# Mutating an antibody Fv against a bacterial aldolase

The target is 2,4-dihydroxyhept-2-ene-1,7-dioic acid aldolase from Rhodobacterales: MQPAFRDEGHFDTTQASRYLQQLSKHFAHKAEVRFDPAAAEIALPPGKIALTATDDVLRVVVTTDDPEKLDRMRGIVDSHLARFAFRDSFSTMVWATQTGGAAS

The starting Fv, with heavy (H:) and light (L:) chains each numbered sequentially: VH: QVQLQQPGAELVKPGASVKLSCKASGYTFTSLAINWVKQRPGQGLEWIGNIFPLIGVTHYNEKFKNKATLTVDTSSSTAYMQLSSLTSDDSAVYYCANIFGSDVYWGQGTLVTVSA VL: DIVMTQAAPSVPVTPGESVSISCRSSKSFDDEDGFSNLYWFLQRPGQSPQLLIYRISNRASGVPDRFSGSGSGTAFTLRISRVEAEDVGVYYCLQALNIRRTFGAGTKLELK

Co-folded model of the target and the binder:
Amino acid sequence: MQPAFRDEGHFDTTQASRYLQQLSKHFAHKAEVRFDPAAAEIALPPGKIALTATDDVLRVVVTTDDPEKLDRMRGIVDSHLARFAFRDSFSTMVWATQTGGAAS
Amino acid sequence: QVQLQQPGAELVKPGASVKLSCKASGYTFTSLAINWVKQRPGQGLEWIGNIFPLIGVTHYNEKFKNKATLTVDTSSSTAYMQLSSLTSDDSAVYYCANIFGSDVYWGQGTLVTVSA
Amino acid sequence: DIVMTQAAPSVPVTPGESVSISCRSSKSFDDEDGFSNLYWFLQRPGQSPQLLIYRISNRASGVPDRFSGSGSGTAFTLRISRVEAEDVGVYYCLQALNIRRTFGAGTKLELK
Repeated sequence: MQPAFRDEGHFDTTQASRYLQQLSKHFAHKAEVRFDPAAAEIALPPGKIALTATDDVLRVVVTTDDPEKLDRMRGIVDSHLARFAFRDSFSTMVWATQTGGAAS
Repeated sequence: QVQLQQPGAELVKPGASVKLSCKASGYTFTSLAINWVKQRPGQGLEWIGNIFPLIGVTHYNEKFKNKATLTVDTSSSTAYMQLSSLTSDDSAVYYCANIFGSDVYWGQGTLVTVSA
Repeated sequence: DIVMTQAAPSVPVTPGESVSISCRSSKSFDDEDGFSNLYWFLQRPGQSPQLLIYRISNRASGVPDRFSGSGSGTAFTLRISRVEAEDVGVYYCLQALNIRRTFGAGTKLELK
């Protein structure tokens, strides 16, 4: 089993569980999805999205077996959340590896 | 076959701390949260909190946020709960469990006895 | 802070009868998509809890079909048809409506 390449992101919001569930329901008809109000796992062709919700933050880990797909995974998360979280002025997660570091 | 292995008993003194273990096998450890549940003798089940090993996020019942600390060691597939400043009210059986849709597995519980 | 209330602390029953165990929540479940997370567990004497029902009405693998769950909003029911001696124990509901979880206080099923 090859090590996964990953990035971690967060989005400060009091609606974390709501957005987690909206994202999960969106993908449930076309992908393998497991979720409850606190956690979700979405398996997509480019990779996997894992989410957790607290009272004040939505956290995400994207993983892939190809480091060149990390931008695609981040984009899937960001674009779909932008549709759900428009009123929170969401545009992008705060991604750990996009603060000037190379993707690991 | 999924198993969550817990030691059977811990005897501890008031004011001390104890670190309870829950060793998982038979599934990918990072794929399911570990929940911790307290049951005093003759009493019902009480949810303490959980930890999601992949991300390390914890959730606590407010009642236990200053009593319990949840951690994981993914290299050994083991979850831990540390209980601090023990009193007789902490004497109970403590379960670890996966509870996620149909993926529900319980440990056998650790009996913690707080005695002078 | 969702409170789960099981109003009956015990329910006596004669073997072969049917029984219903109630659980009520302080907050309404939103179950539009069938993903509302209410669980039922049985704890037999001296044992760990065992899953009976997940997501209100789905029976866990290996659970006899005489167990069924139902409900919506704030009121939920576990029904046991044709109760058997092995059904003795304490029944707990568990809510996972939000990121924190809450057990009901339990209902003990006793044979007469």

All structures and outcomes here are computed, so each verdict comes from scoring a modelled interface rather than from an experiment.

1. What does H:H59->Y do in CDR-H2? Prediction: it is expected to reduce affinity sharply. In the parent sequence, the best design so far, the histidine hydrogen-bonds to the backbone of target A53, on a strand. The tyrosine candidate cannot be placed reliably on the target, perhaps because the longer side chain cannot make that bond in the same space.

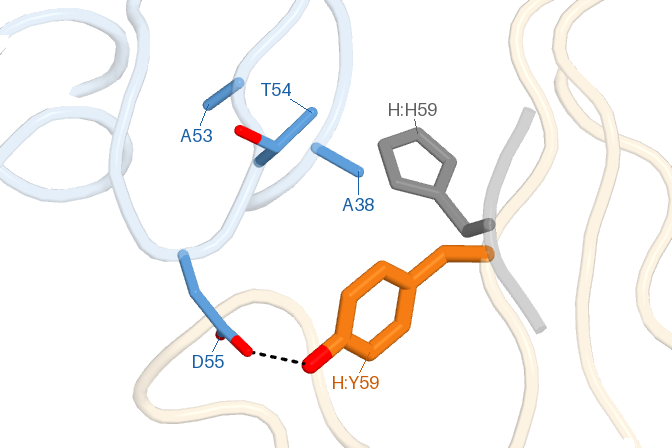
H:H59->Y, with the old side chain gray, the new one orange, and target A38, A53, T54 and D55 blue. Dashes in these pictures mark polar contacts in a single prediction; the text follows the consensus of the predictions, so the two can differ.

2. How do H:L54->I, L:A96->P and L:N98->F fare together? Prediction: the candidate is far inferior by the score. H:L54 only grazes target R6 and A50, and the two CDR-L3 residues only graze target P37, yet the mutated Fv has no dependable binding mode. Proline might distort CDR-L3, but this candidate cannot single out a cause.

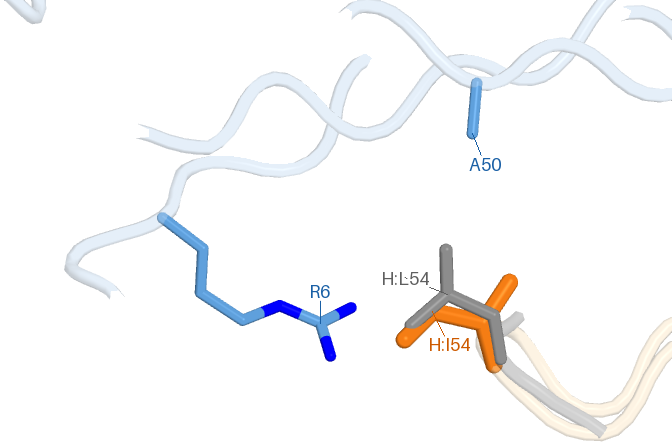
H:L54->I, overlaid on the parent's pose near target R6 and A50.

3. What follows when L:I99->D puts a charge in CDR-L3? Prediction: affinity is expected to fall steeply. The isoleucine rests against target S17, A38, A53 and T54, whereas the aspartate complex is too uncertain to read. A carboxylate here probably sacrifices nonpolar packing and may be repelled by nearby target D55.

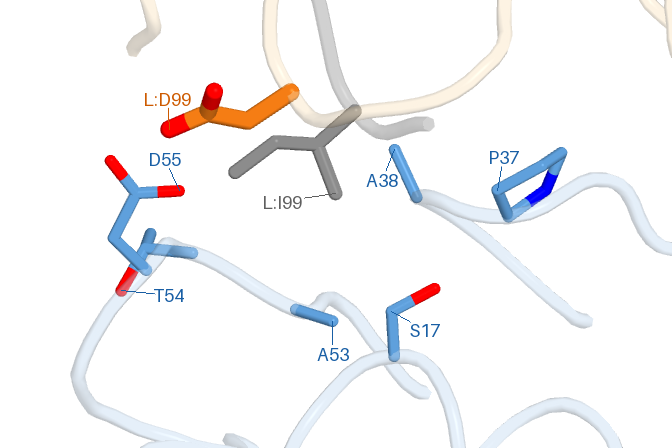
L:I99->D among target S17, A38, A53, T54 and D55.

4. Does an aromatic ring suit CDR-H2, as in H:L54->F? Prediction: by the score, this is much inferior to the parent sequence. Leucine makes only marginal contact with target R6 and A50, and phenylalanine yields no trustworthy placement. The contacts do not explain so large a loss.

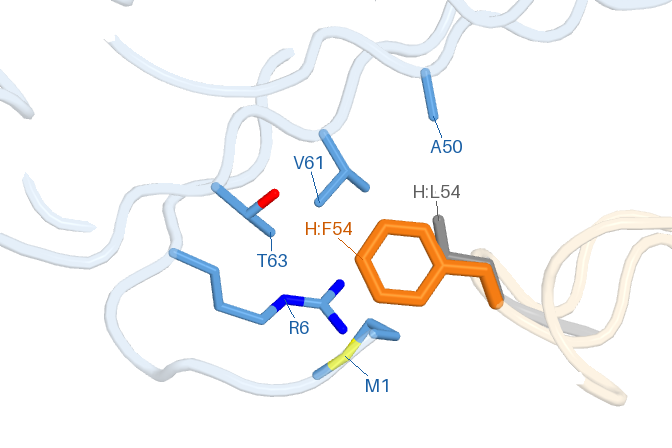
H:L54->F near target R6, A50, V61 and T63.

5. What if L:R100->I removes a charge from CDR-L3? Prediction: the mutation is expected to reduce affinity. The arginine forms a salt bridge with D55 in a target loop. Isoleucine cannot pair with that carboxylate, which plausibly explains the loss, although the candidate's own contacts remain uncertain.

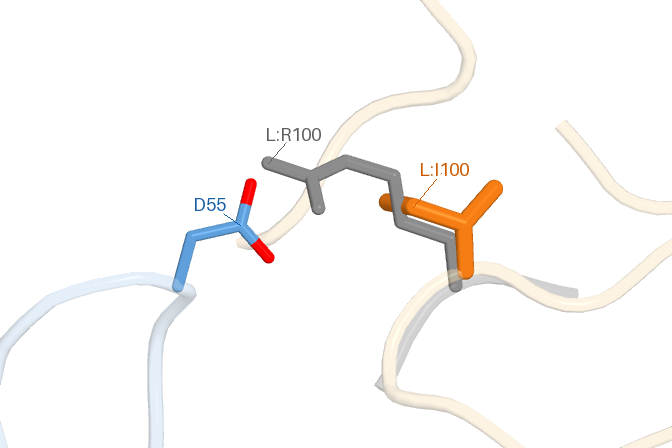
L:R100->I beside target D55.

6. What comes of combining L:F35->D, L:I99->V and L:R100->H? Prediction: a large drop in affinity is expected. In the parent sequence, L:F35 of CDR-L1 lies against target F35, L:I99 packs around target A38 and A53, and L:R100 pairs with target D55. No convincing complex emerges for the candidate. Each mutation could weaken a contact, but their shares cannot be separated here.

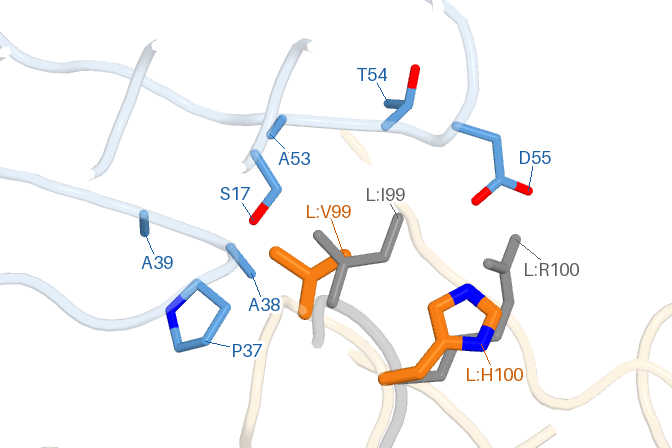
L:I99->V and L:R100->H, overlaid on the parent's pose near target S17, A38, A53, T54 and D55.

7. Does moving a methyl branch, L:I99->L, matter? Prediction: the candidate is far superior by the score and becomes the parent sequence. Leucine keeps the packing against target A38, A53 and T54, while trading target S17 for D55. Since the two side chains are isomers, shape is the likely reason: branching farther from the backbone seems to fit this meeting of target loops and strand more closely.

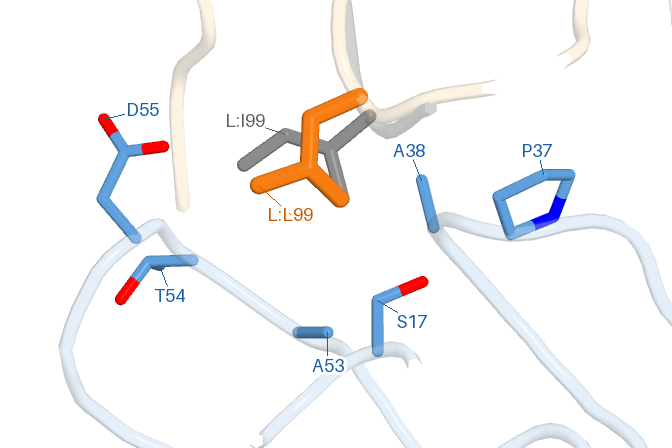
L:I99->L among target S17, A38, A53, T54 and D55.

8. What about the neighbouring mutation L:N98->S? Prediction: expected affinity is about the same, and the parent sequence stays. Asparagine and serine both merely brush target P37, so there appears to be little interaction to gain or lose.

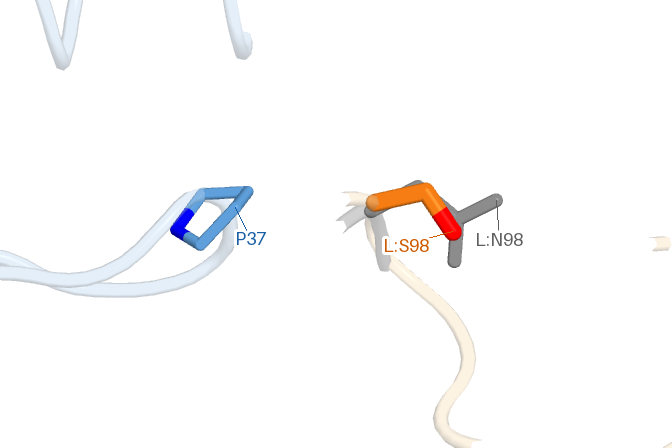
L:N98->S beside target P37.

9. How does the smaller side chain of L:L99->V perform? Prediction: it is expected to reduce affinity greatly. Leucine spans target A38, A53, T54 and D55, while valine leaves the Fv without a reliable placement. Valine branches like the original isoleucine but has one carbon fewer, so it may be too short to fill the site.

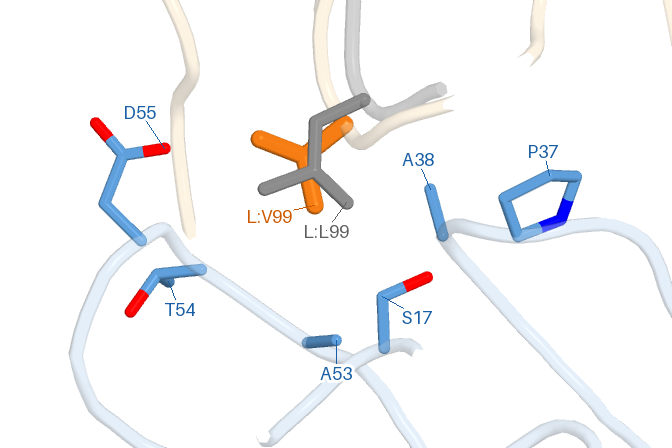
L:L99->V among target A38, A53, T54 and D55.

10. And the larger side chain of L:L99->F? Prediction: this candidate is also far inferior by the score. Leucine's packing against target A38 and A53 to D55 gives way to an uncertain complex. The ring may be too bulky, and the series suggests that this site needs a particular size and shape as well as nonpolar character.

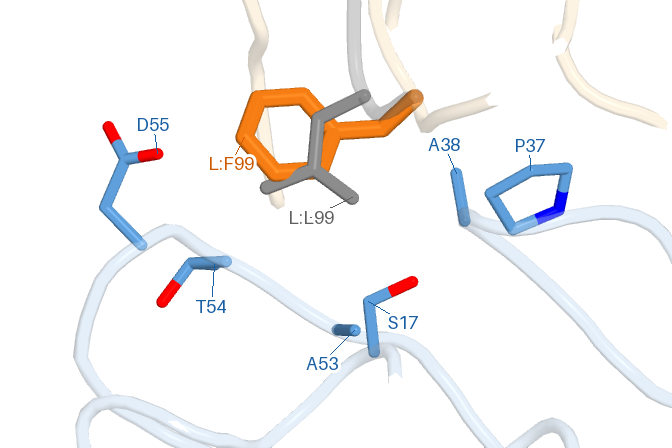
L:L99->F, overlaid on the parent's pose near target A38, A53, T54 and D55.

11. What does L:N98->F do alone? Prediction: it is roughly level with the parent sequence by the score and is not kept. The ring skims target P37 just as asparagine does, and L:L99 picks up target S17 without evident benefit. This tolerance hints that the other mutations drive the loss in candidate 2, though the parent sequence differs there.

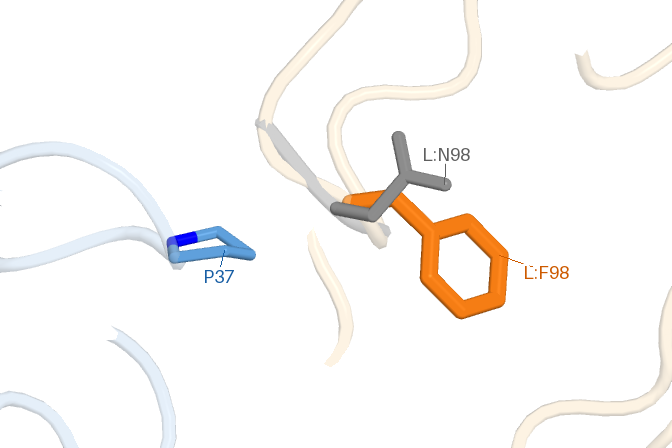
L:N98->F beside target P37.

12. How does CDR-L1 respond to L:N37->Y? Prediction: the mutation is expected to enhance affinity and is carried forward. Asparagine hardly reaches target F35, D36 and P37. Tyrosine packs against all three and hydrogen-bonds to the backbone of target F35. Its longer side chain probably fills a gap where the target strand turns into a loop.

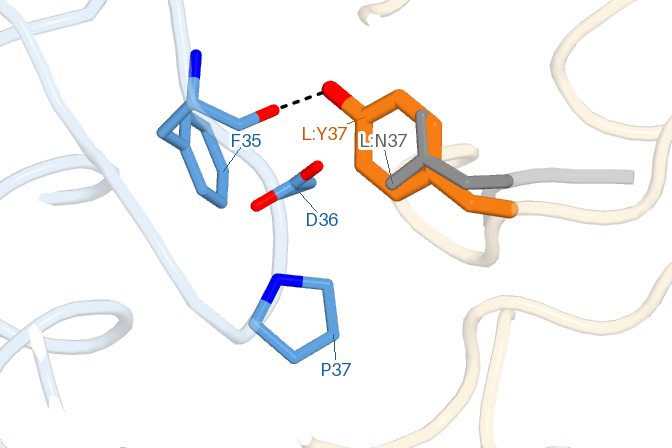
L:N37->Y beside target F35, D36 and P37.

13. What happens in CDR-H3 with H:F100->L? Prediction: the result is inferior by the score. Both side chains lie along target R34, F35 and D36. The candidate even adds a hydrogen bond from H:S31 to target R34 and packing between H:I55 and target T52, so the contacts alone do not explain the decline. A flat ring may cover this strand more fully.

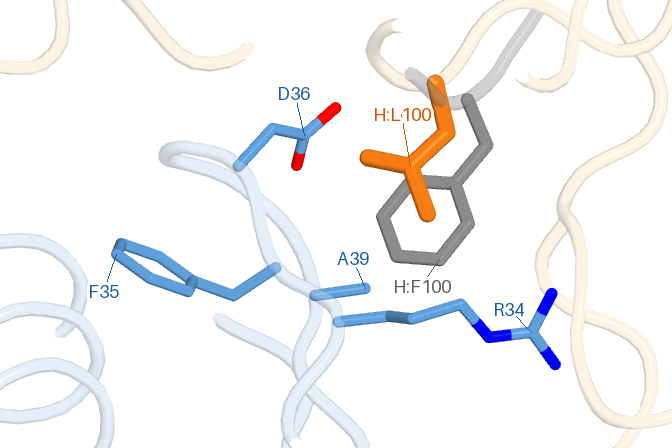
H:F100->L near target R34, F35, D36 and A39.

14. What is the joint effect of H:I55->Q, L:F35->N and L:L97->Q? Prediction: enhanced affinity is expected, and all three enter the parent sequence. In CDR-H2, H:Q55 retains isoleucine's packing against target R59 and V61 and adds hydrogen bonds to target T52 and the backbone of target V60. L:F35 had been packing against target K25 and F35, whereas L:N35 only grazes the latter. Either residue at L:97 just skims target P37. Elsewhere, H:V57 loses contact with target T54, and L:Y37 loses its backbone hydrogen bond. The new bonds to the target strands may outweigh these losses, but no mutation is isolated.

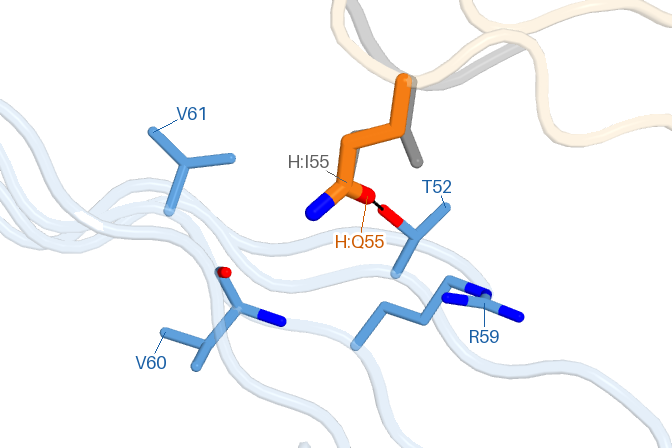
H:I55->Q beside target T52, R59, V60 and V61.

15. Where do H:Q55->A, L:Q97->L and L:R100->L lead? Prediction: together they are expected to reduce affinity substantially. H:A55 loses both of glutamine's hydrogen bonds and its packing, leaving a faint touch on target R59. L:L100 gives up the salt bridge to target D55 and finds no lasting contact, while the reversion at L:97 still just brushes target P37. H:V57 also shifts from target T52 to T54. The losses at H:55 and L:100 are plausible causes, the latter in keeping with candidate 5.

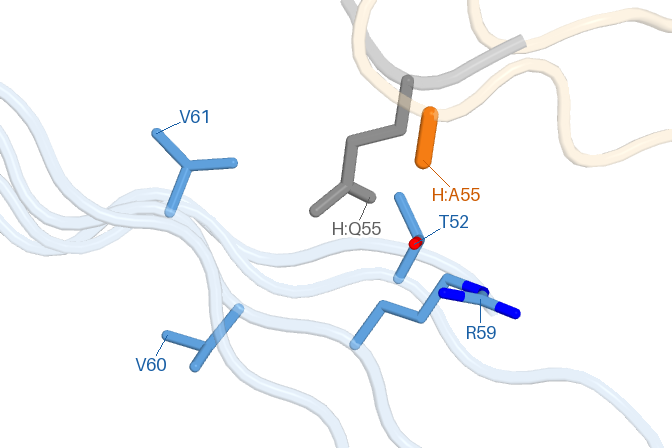
H:Q55->A beside target T52, R59, V60 and V61.

16. What does adding a side chain to CDR-L1 with L:G34->Y bring? Prediction: the score is essentially unchanged, so the parent sequence stands. Glycine has no stable contact, whereas tyrosine reaches target Q21, in a helix, and its neighbour Q22. L:Y37 regains its bond to the backbone of target F35, but H:Q55 loses its bond to target V60. These gains and losses may cancel.

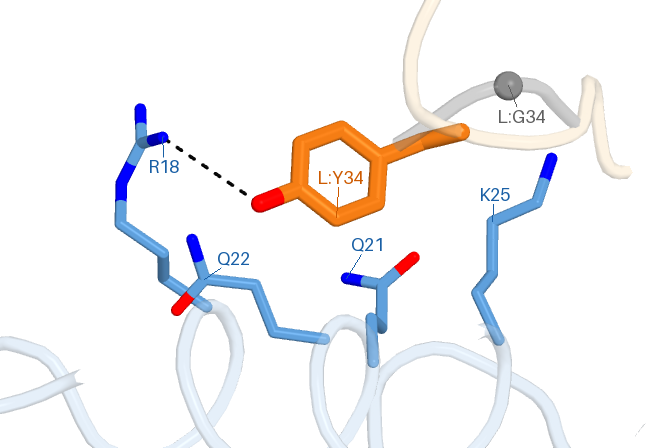
L:G34->Y near target R18, Q21, Q22 and K25.

The best design overall is candidate 14, which carries H:I55->Q, L:F35->N, L:N37->Y, L:L97->Q and L:I99->L. It is far superior to the start by the score, and its interface is modelled with confidence.

Its sequence is: VH: QVQLQQPGAELVKPGASVKLSCKASGYTFTSLAINWVKQRPGQGLEWIGNIFPLQGVTHYNEKFKNKATLTVDTSSSTAYMQLSSLTSDDSAVYYCANIFGSDVYWGQGTLVTVSA VL: DIVMTQAAPSVPVTPGESVSISCRSSKSFDDEDGNSYLYWFLQRPGQSPQLLIYRISNRASGVPDRFSGSGSGTAFTLRISRVEAEDVGVYYCLQAQNLRRTFGAGTKLELK

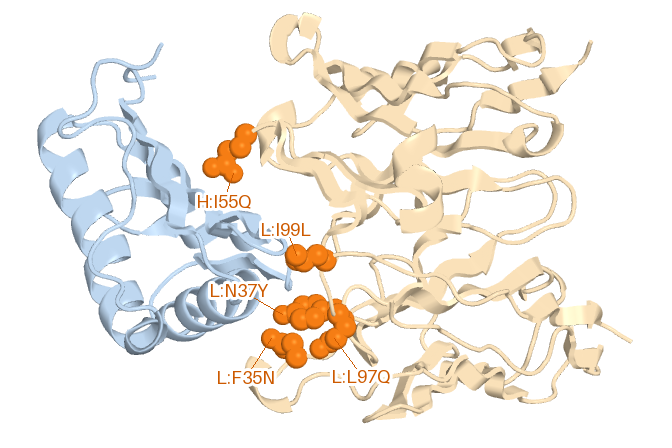
The final complex, with the target pale blue, the binder pale orange, and side chains that differ from the start as orange spheres.

What does this target want from a binder? In the light chain, the predictions favor leucine at L:99, fitted against target A38 and A53 to D55, and tyrosine at L:37, covering target D36 and P37. They also favor keeping L:R100 opposite target D55. Two further salt bridges, L:R101 to target D36 and H:D103 to target R34, appear in both the starting and final models, though neither is probed by mutation.

In the heavy chain, the predictions favor the aromatic H:F100 over target R34 to D36, and H:H59 bonded to the backbone of target A53. H:F52 and H:V57 pack around target T52, and H:L54 meets target V61. Glutamine at H:55 offers both packing and hydrogen bonds, although its support comes only from combined mutations.

The predictions argue against aspartate, valine or phenylalanine at L:99, nonpolar replacements for L:R100, leucine at H:100, tyrosine at H:59 and phenylalanine at H:54. The mutations tried alone at L:98 and L:34 are tolerated but bring no clear gain in predicted affinity.